# Side chains at a minibinder's interface with a LytTR-type domain

The target is an HTH LytTR-type domain-containing protein from Parabacteroides.

Target sequence: MNTLNFKEQTQVETAANASSCTDKNTLDNIFIKIQDHFRKISFSDILYIEASGSYCNFYLQTGKITVSYTLAETMQHLSELLFLRVHRSFIINKNHVTSYIGNTFYIGEHMIPIGRQYKKEILSHFNILGTIG

Starting binder, the first parent: GFVFVTLRAGGEEVKHLFAREEDDPDENYWDVSFAVRDAQGNNTLRAGRVRRTPRAIRRIIRRLGVRSRRIRRMIFRLLRARNLDEVRRVANQ

Structure prediction before any mutation:
Amino acid sequence: MNTLNFKEQTQVETAANASSCTDKNTLDNIFIKIQDHFRKISFSDILYIEASGSYCNFYLQTGKITVSYTLAETMQHLSELLFLRVHRSFIINKNHVTSYIGNTFYIGEHMIPIGRQYKKEILSHFNILGTIG
Amino acid sequence: GFVFVTLRAGGEEVKHLFAREEDDPDENYWDVSFAVRDAQGNNTLRAGRVRRTPRAIRRIIRRLGVRSRRIRRMIFRLLRARNLDEVRRVANQ
Repeated sequence: MNTLNFKEQTQVETAANASSCTDKNTLDNIFIKIQDHFRKISFSDILYIEASGSYCNFYLQTGKITVSYTLAETMQHLSELLFLRVHRSFIINKNHVTSYIGNTFYIGEHMIPIGRQYKKEILSHFNILGTIG
Repeated sequence: GFVFVTLRAGGEEVKHLFAREEDDPDENYWDVSFAVRDAQGNNTLRAGRVRRTPRAIRRIIRRLGVRSRRIRRMIFRLLRARNLDEVRRVANQ
């Protein structure tokens, strides 16, 4: 029986940078840890993401997945070509937006509020007939 | 902040989204969005900046086209709420 703890030193500052080397704008998926396994989730399956306390809820076409990450952390792993932060509590997939009225995006029957701080230039992310960006 | 409220009666359904920024002190109006499904299954989306006066509230309720008196009465109470906490309280009654 050998209980040597040849363990961790205090080299904490560089690990996060190594994990962000992949250009997220060329990917079409994200791997998410669910319980003890990593599961590949296609970006096209993600409708929107909602912050709930210290968790995020991924609303998929097939159901909901909850993860222990902030929206800011989560956004770092998503394509900015497809996803847009529209509220302090919401990230949407632009390709699933079905309507935009007032201060609300609709993804089917789901209503997503647009925060005042996020509304500036929000329409520039959409191809709107009759507008000149 | 935001609150969703769904009302159902008489084959009709009205979904509401109430939203207000944390630092917005103006309690005189709501920016509110509606999704209305009538008894025939037709869907109408509507959004409005509604002053919390009885006259303005009755006007938006009329424009929604909801026939159910129970739903219309509840929409009135919700739009009279001063803040999101009161919206939650009214919705849970």

All structures and binding effects described here are computed predictions rather than laboratory measurements.

## The binder's strands

Problem: F to I at binder position 4, with L to F at position 45: good idea or bad idea for binding?

Solution: Bad idea; predicted binding drops, and the parent stays. Binder F4 rests on target M111, and binder L45 on target I101 and Y106. The variant cannot be placed reliably, and neither replacement can be blamed alone.

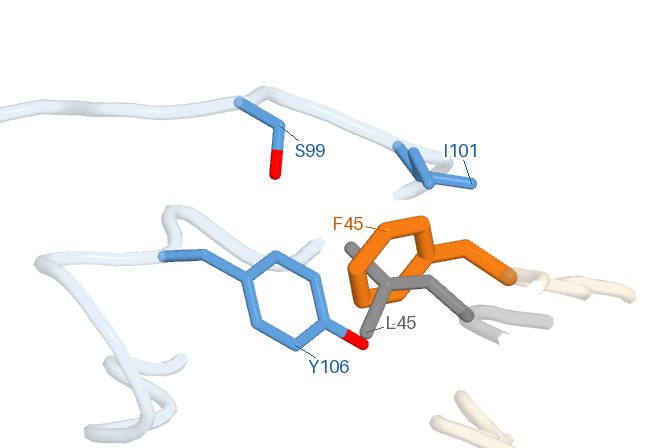
L to F at position 45 near target S99, I101 and Y106, with the old side chain gray, the new one orange and target residues blue. In every panel, a dashed line is a polar contact in that particular model; the text counts only contacts that most of the models share.

Problem: Does the binder bind better with Y to D at position 29?

Solution: No, predicted binding is about the same, so Y29 stays. Neither side chain holds a lasting target contact. Elsewhere, binder D31 gains a hydrogen bond to target N103 and binder R37 a salt bridge to target E109, without evident benefit.

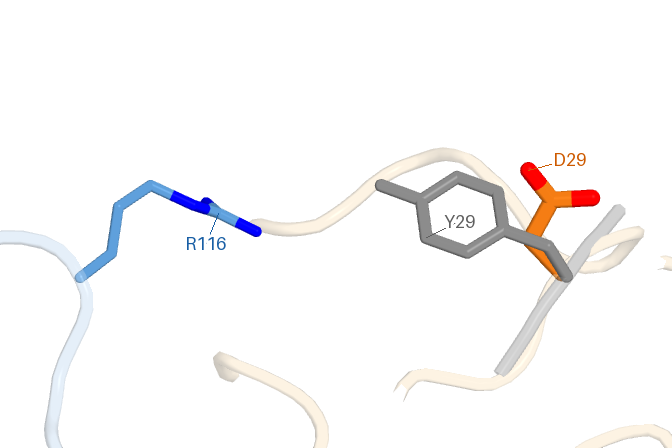
Y to D at position 29, shown with target R116.

Problem: In the model, does A to Y at position 19 tighten or loosen the complex?

Solution: Neither, and the parent stays. Alanine, on the binder's second strand, grazes target P113. Tyrosine reaches target G115 and hydrogen-bonds to the backbone of R116, but that extra reach brings no predicted gain.

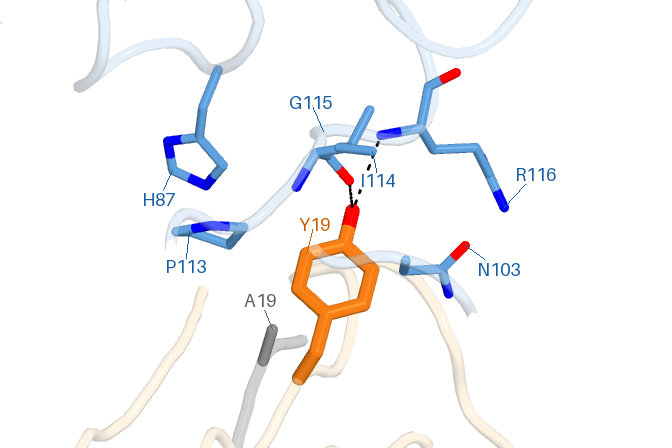
A to Y at position 19 near target P113, G115 and R116.

Problem: In your opinion, does H to I at position 16 push affinity up or down?

Solution: Predicted affinity goes far up, and this variant becomes the parent. Both residues only brush target M111, so direct contact does not explain it. Binder F2 gains contact with target S89, F4 with target F90, and R37 a salt bridge with target E109, while L17 leaves target T104. Isoleucine favors strands and may help seat the sheet.

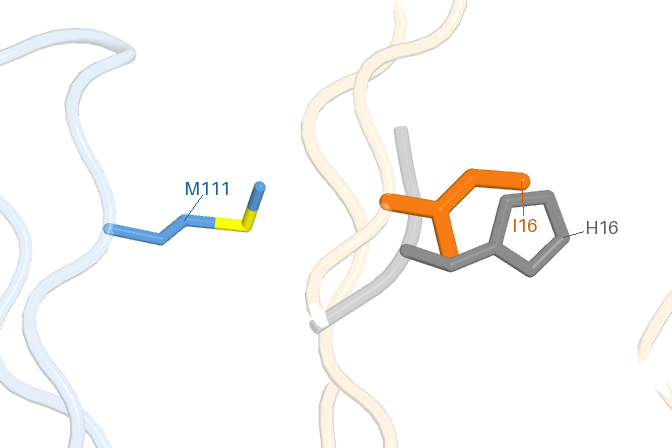
H to I at position 16 beside target M111.

Problem: Does F to L at position 34 compromise recognition of the target?

Solution: Yes, predicted recognition suffers greatly, so F34 stays. Its backbone hydrogen-bonds to target Y106, whereas leucine only skims target Y106 and M111. Binder R46 also loses its backbone bond to Y106, and the contacts with target S89 (from F2) and F90 (from F4) disappear. The ring may hold the third strand in position.

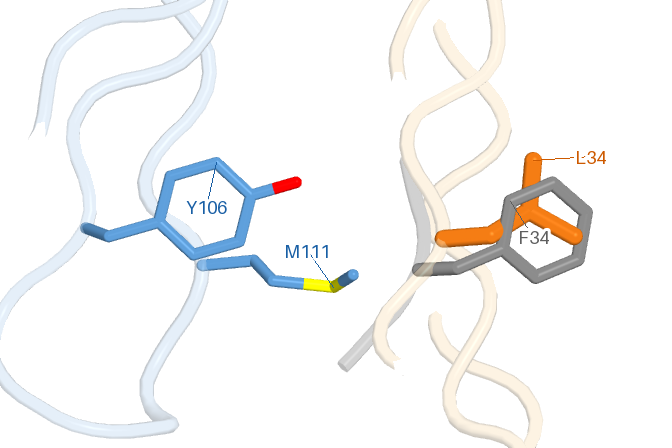
F to L at position 34 near target Y106 and M111.

Problem: Hypothetically, would A to I at position 19 make binding worse or better?

Solution: Neither, in the prediction, and A19 stays. Isoleucine leans on target P113 where alanine now has no stable contact, but binder F2 leaves target S89. As with tyrosine, added bulk brings no advantage.

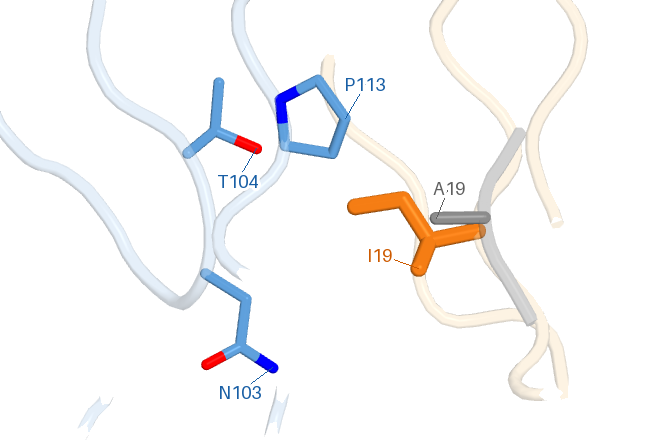
A to I at position 19 near target N103, T104 and P113.

Problem: F to H at position 4: good idea or bad idea?

Solution: Neither, really. Predicted binding holds steady, and F4 stays. Packing against target F90 and M111 gives way to a hydrogen bond with the M111 backbone, apparently an even trade.

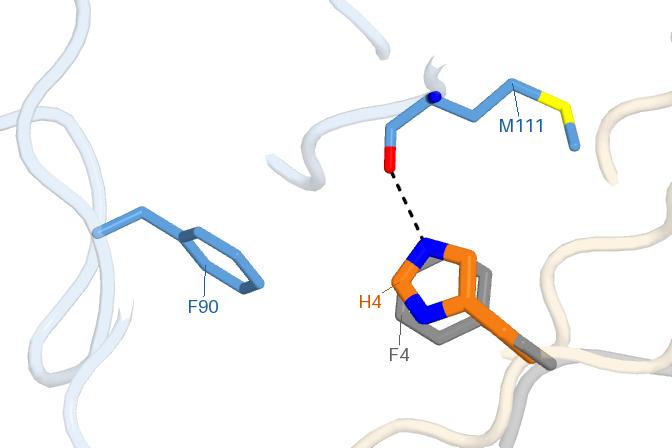
F to H at position 4 beside target F90 and M111.

## Target I101 to T104 and the binder's acidic loop

Problem: Does the binder bind better with D to Y at position 31 and S to I at position 33?

Solution: No, predicted binding is far worse, and the parent stays. Binder D31 hydrogen-bonds to target N103, and binder S33 to target T104. The variant has no dependable bound arrangement. Larger side chains may crowd this polar patch, though their separate effects are unknown.

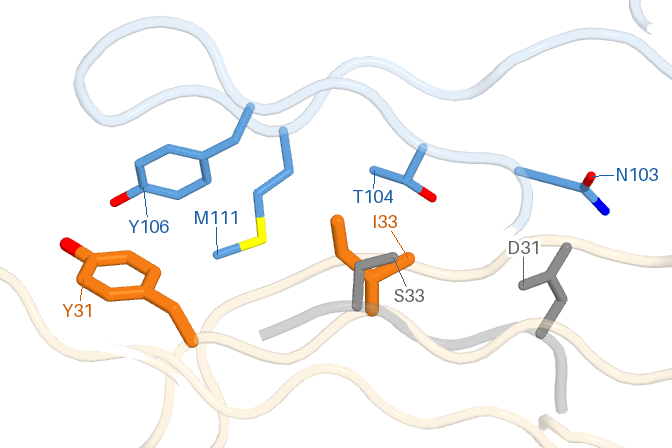
S to I at position 33 and D to Y at position 31 near target N103, T104, Y106 and M111.

Problem: In the model, does A to I at position 47 tighten or loosen the complex?

Solution: It greatly loosens the modelled complex, so A47 stays. This fourth-strand alanine sits against target I101. With isoleucine the binder's placement becomes uncertain, suggesting room for a methyl group but not a branched side chain.

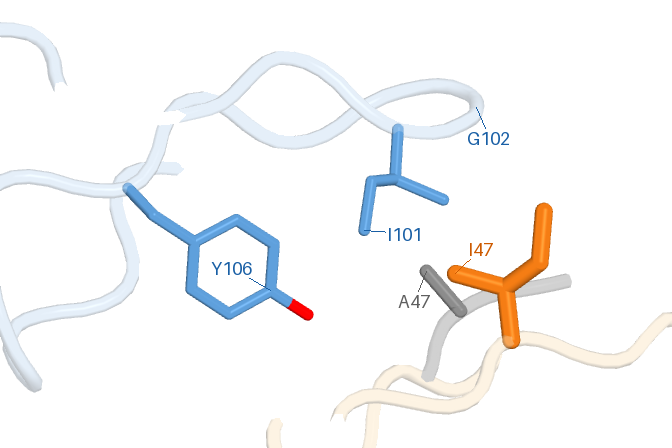
A to I at position 47 near target I101, G102 and Y106.

Problem: Would you say E to Q at position 22, with D to Y at position 23, pushes affinity up or down?

Solution: Predicted affinity goes down, and the parent stays. In the binder's loop, E22 forms a salt bridge with target R88, and D23 with target R116. Neither neutral replacement keeps a steady contact. Charge pairing probably matters, although the two bridges are not tested separately.

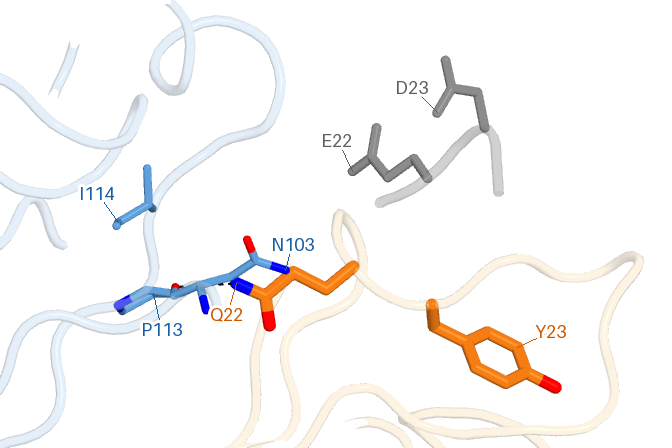
E to Q at position 22 and D to Y at position 23, with the parent overlaid on the variant's pose and target N103, P113 and I114 drawn.

## Around target E109 and M111

Problem: Does N to I at position 43 compromise recognition?

Solution: No, predicted recognition improves, and this variant becomes the parent. Asparagine, on the fourth strand, hardly reaches target E109, while isoleucine settles against it. Glutamate has a nonpolar stem beneath its charge, which plausibly suits isoleucine.

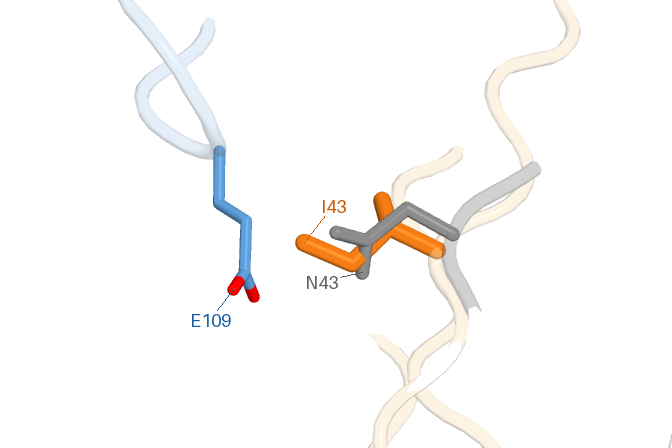
N to I at position 43 beside target E109.

Problem: Hypothetically, would F to Y at position 34 make binding worse or better?

Solution: Worse, in the prediction, so F34 stays. Both residues make the backbone hydrogen bond to target Y106, leaving the loss unexplained by contacts. The drop is smaller than with leucine, consistent with a site that prefers a ring without a hydroxyl.

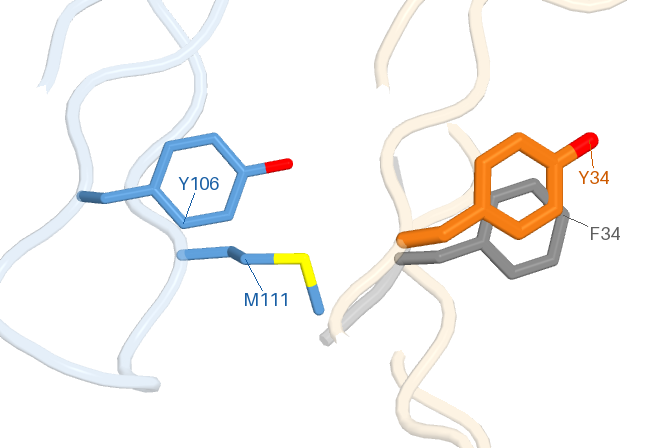
F to Y at position 34 near target Y106 and M111.

Problem: F to H at position 4, now alongside binder I43: good idea or bad idea?

Solution: Neither; predicted binding holds steady, and F4 stays. Histidine again exchanges packing on target F90 and M111 for a hydrogen bond to the M111 backbone.

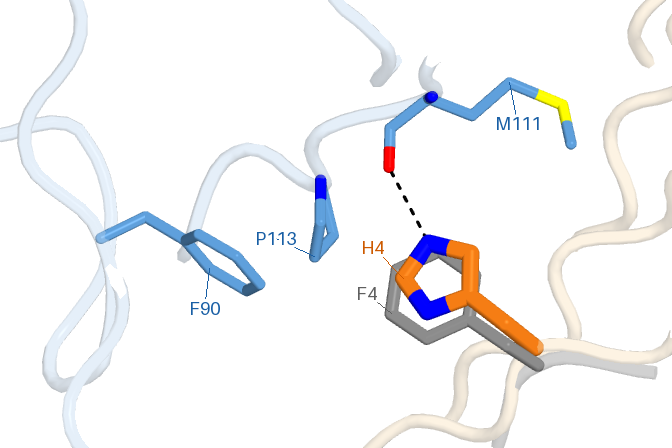
F to H at position 4 near target F90, M111 and P113.

Problem: Does the binder bind better with F to H at position 4 plus A to L at position 35?

Solution: No, predicted binding is about the same, and the parent stays. Histidine makes its familiar trade, and leucine lies against target E109 as alanine does. Since histidine alone is neutral, leucine appears simply tolerated.

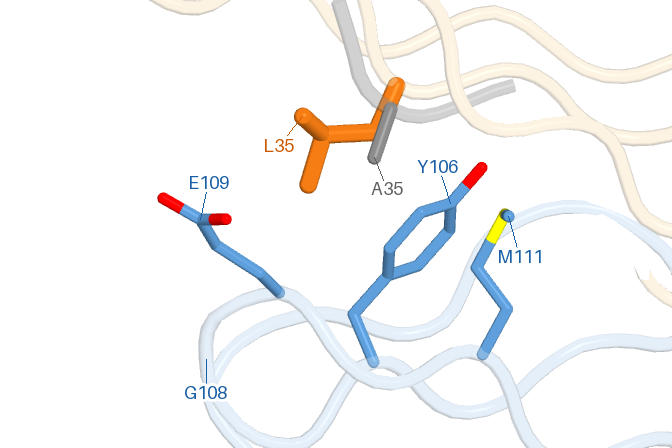
A to L at position 35 near target Y106, G108, E109 and M111.

Problem: In the model, does A to R at position 35 tighten or loosen the complex?

Solution: It loosens the modelled complex sharply, so A35 stays. Arginine keeps contact with target E109 and adds a salt bridge, but binder I43 loses target E109, F2 loses target S89, and F4 loses target F90. Because leucine fits, arginine's length or charge may be the trouble, especially with binder K15 and R37 already pairing with that glutamate.

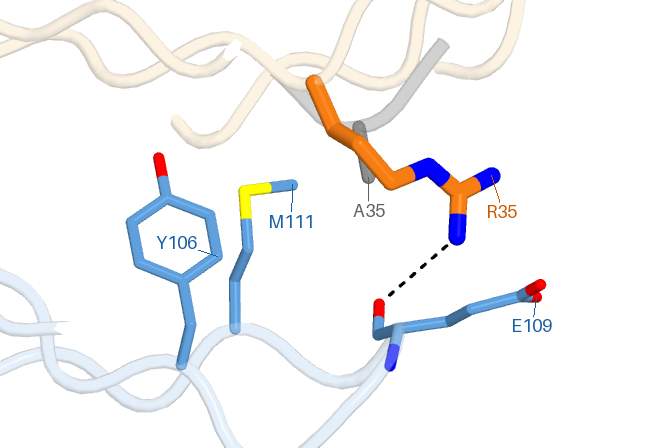
A to R at position 35 near target Y106, E109 and M111.

## Across the target's strands and R116

Problem: Do you expect F to Y at position 2, with S to A at position 33, to push affinity up or down?

Solution: Predicted affinity goes up, and this variant becomes the parent. Tyrosine keeps the ring's contacts with target H87, S89, F90 and P113 and adds a hydrogen bond to target E50. Alanine gives up serine's hydrogen bond to target T104 but still touches it and also meets target M111. Either replacement, or both, could supply the gain.

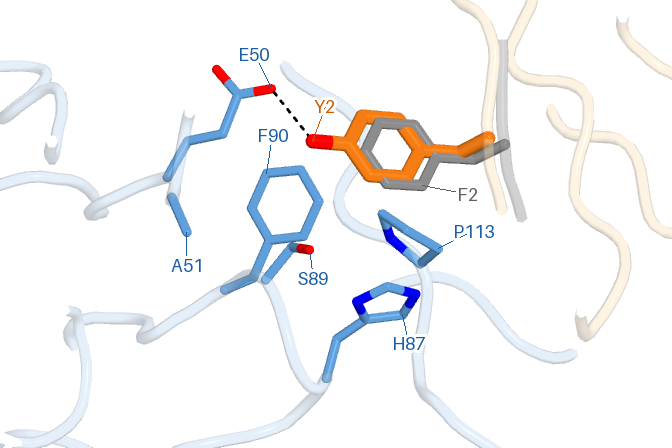
F to Y at position 2 among target E50, H87, S89, F90 and P113.

Problem: Does E to D at position 21, with L to I at position 45, compromise recognition?

Solution: Yes, predicted recognition weakens, and the parent stays. Aspartate preserves glutamate's packing on target R116 and the hydrogen bond to its backbone. Isoleucine keeps target Y106 and adds I101, while binder A35 loses target E109. These modest shifts do not clearly explain the decline.

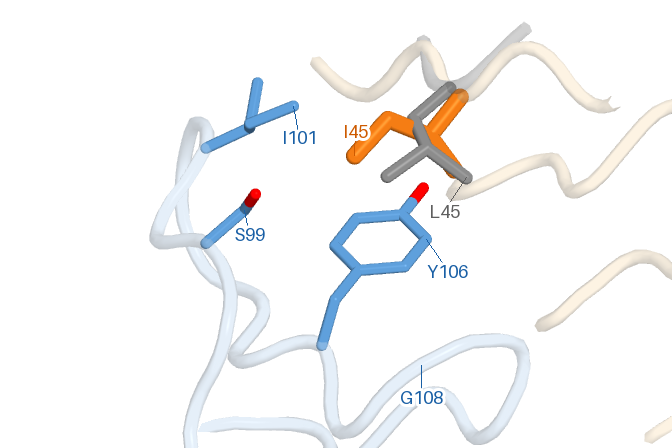
L to I at position 45 near target S99, I101, Y106 and G108.

## The whole interface

The best variant carries Y2, I16, A33 and I43, and is predicted to bind far better than the starting binder.

Its sequence: GYVFVTLRAGGEEVKILFAREEDDPDENYWDVAFAVRDAQGNITLRAGRVRRTPRAIRRIIRRLGVRSRRIRRMIFRLLRARNLDEVRRVANQ

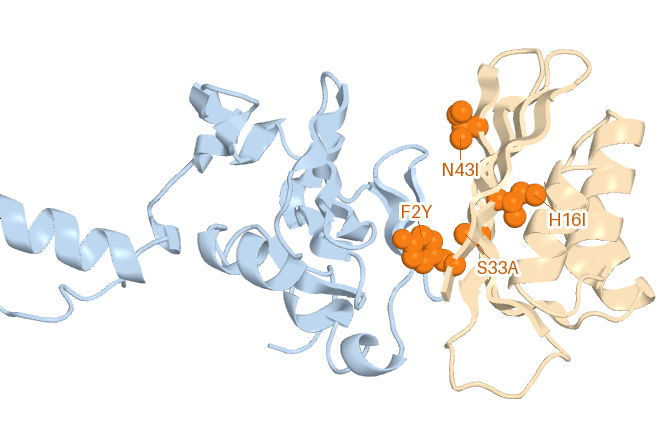
The final complex, with the target pale blue, the binder pale orange and side chains that differ from the start as orange spheres.

The predictions favor a binder sheet with an aromatic ring at position 2 against target H87, F90 and P113, best seen as Y2 paired with A33. They favor isoleucine at binder positions 16 and 43, and phenylalanine at 34, with the backbone bonds to target Y106 intact. Position 4 accepts phenylalanine or histidine, and position 35 alanine or leucine. Acidic loop residues suit target R88 and R116, and a small alanine at 47 suits target I101.

They disfavor isoleucine at 47, arginine at 35, and leucine or tyrosine at 34, as well as enlarging 31 and 33 together or neutralizing 22 and 23 together. Binder L45 is the cautious choice, although its replacements appear only alongside other changes.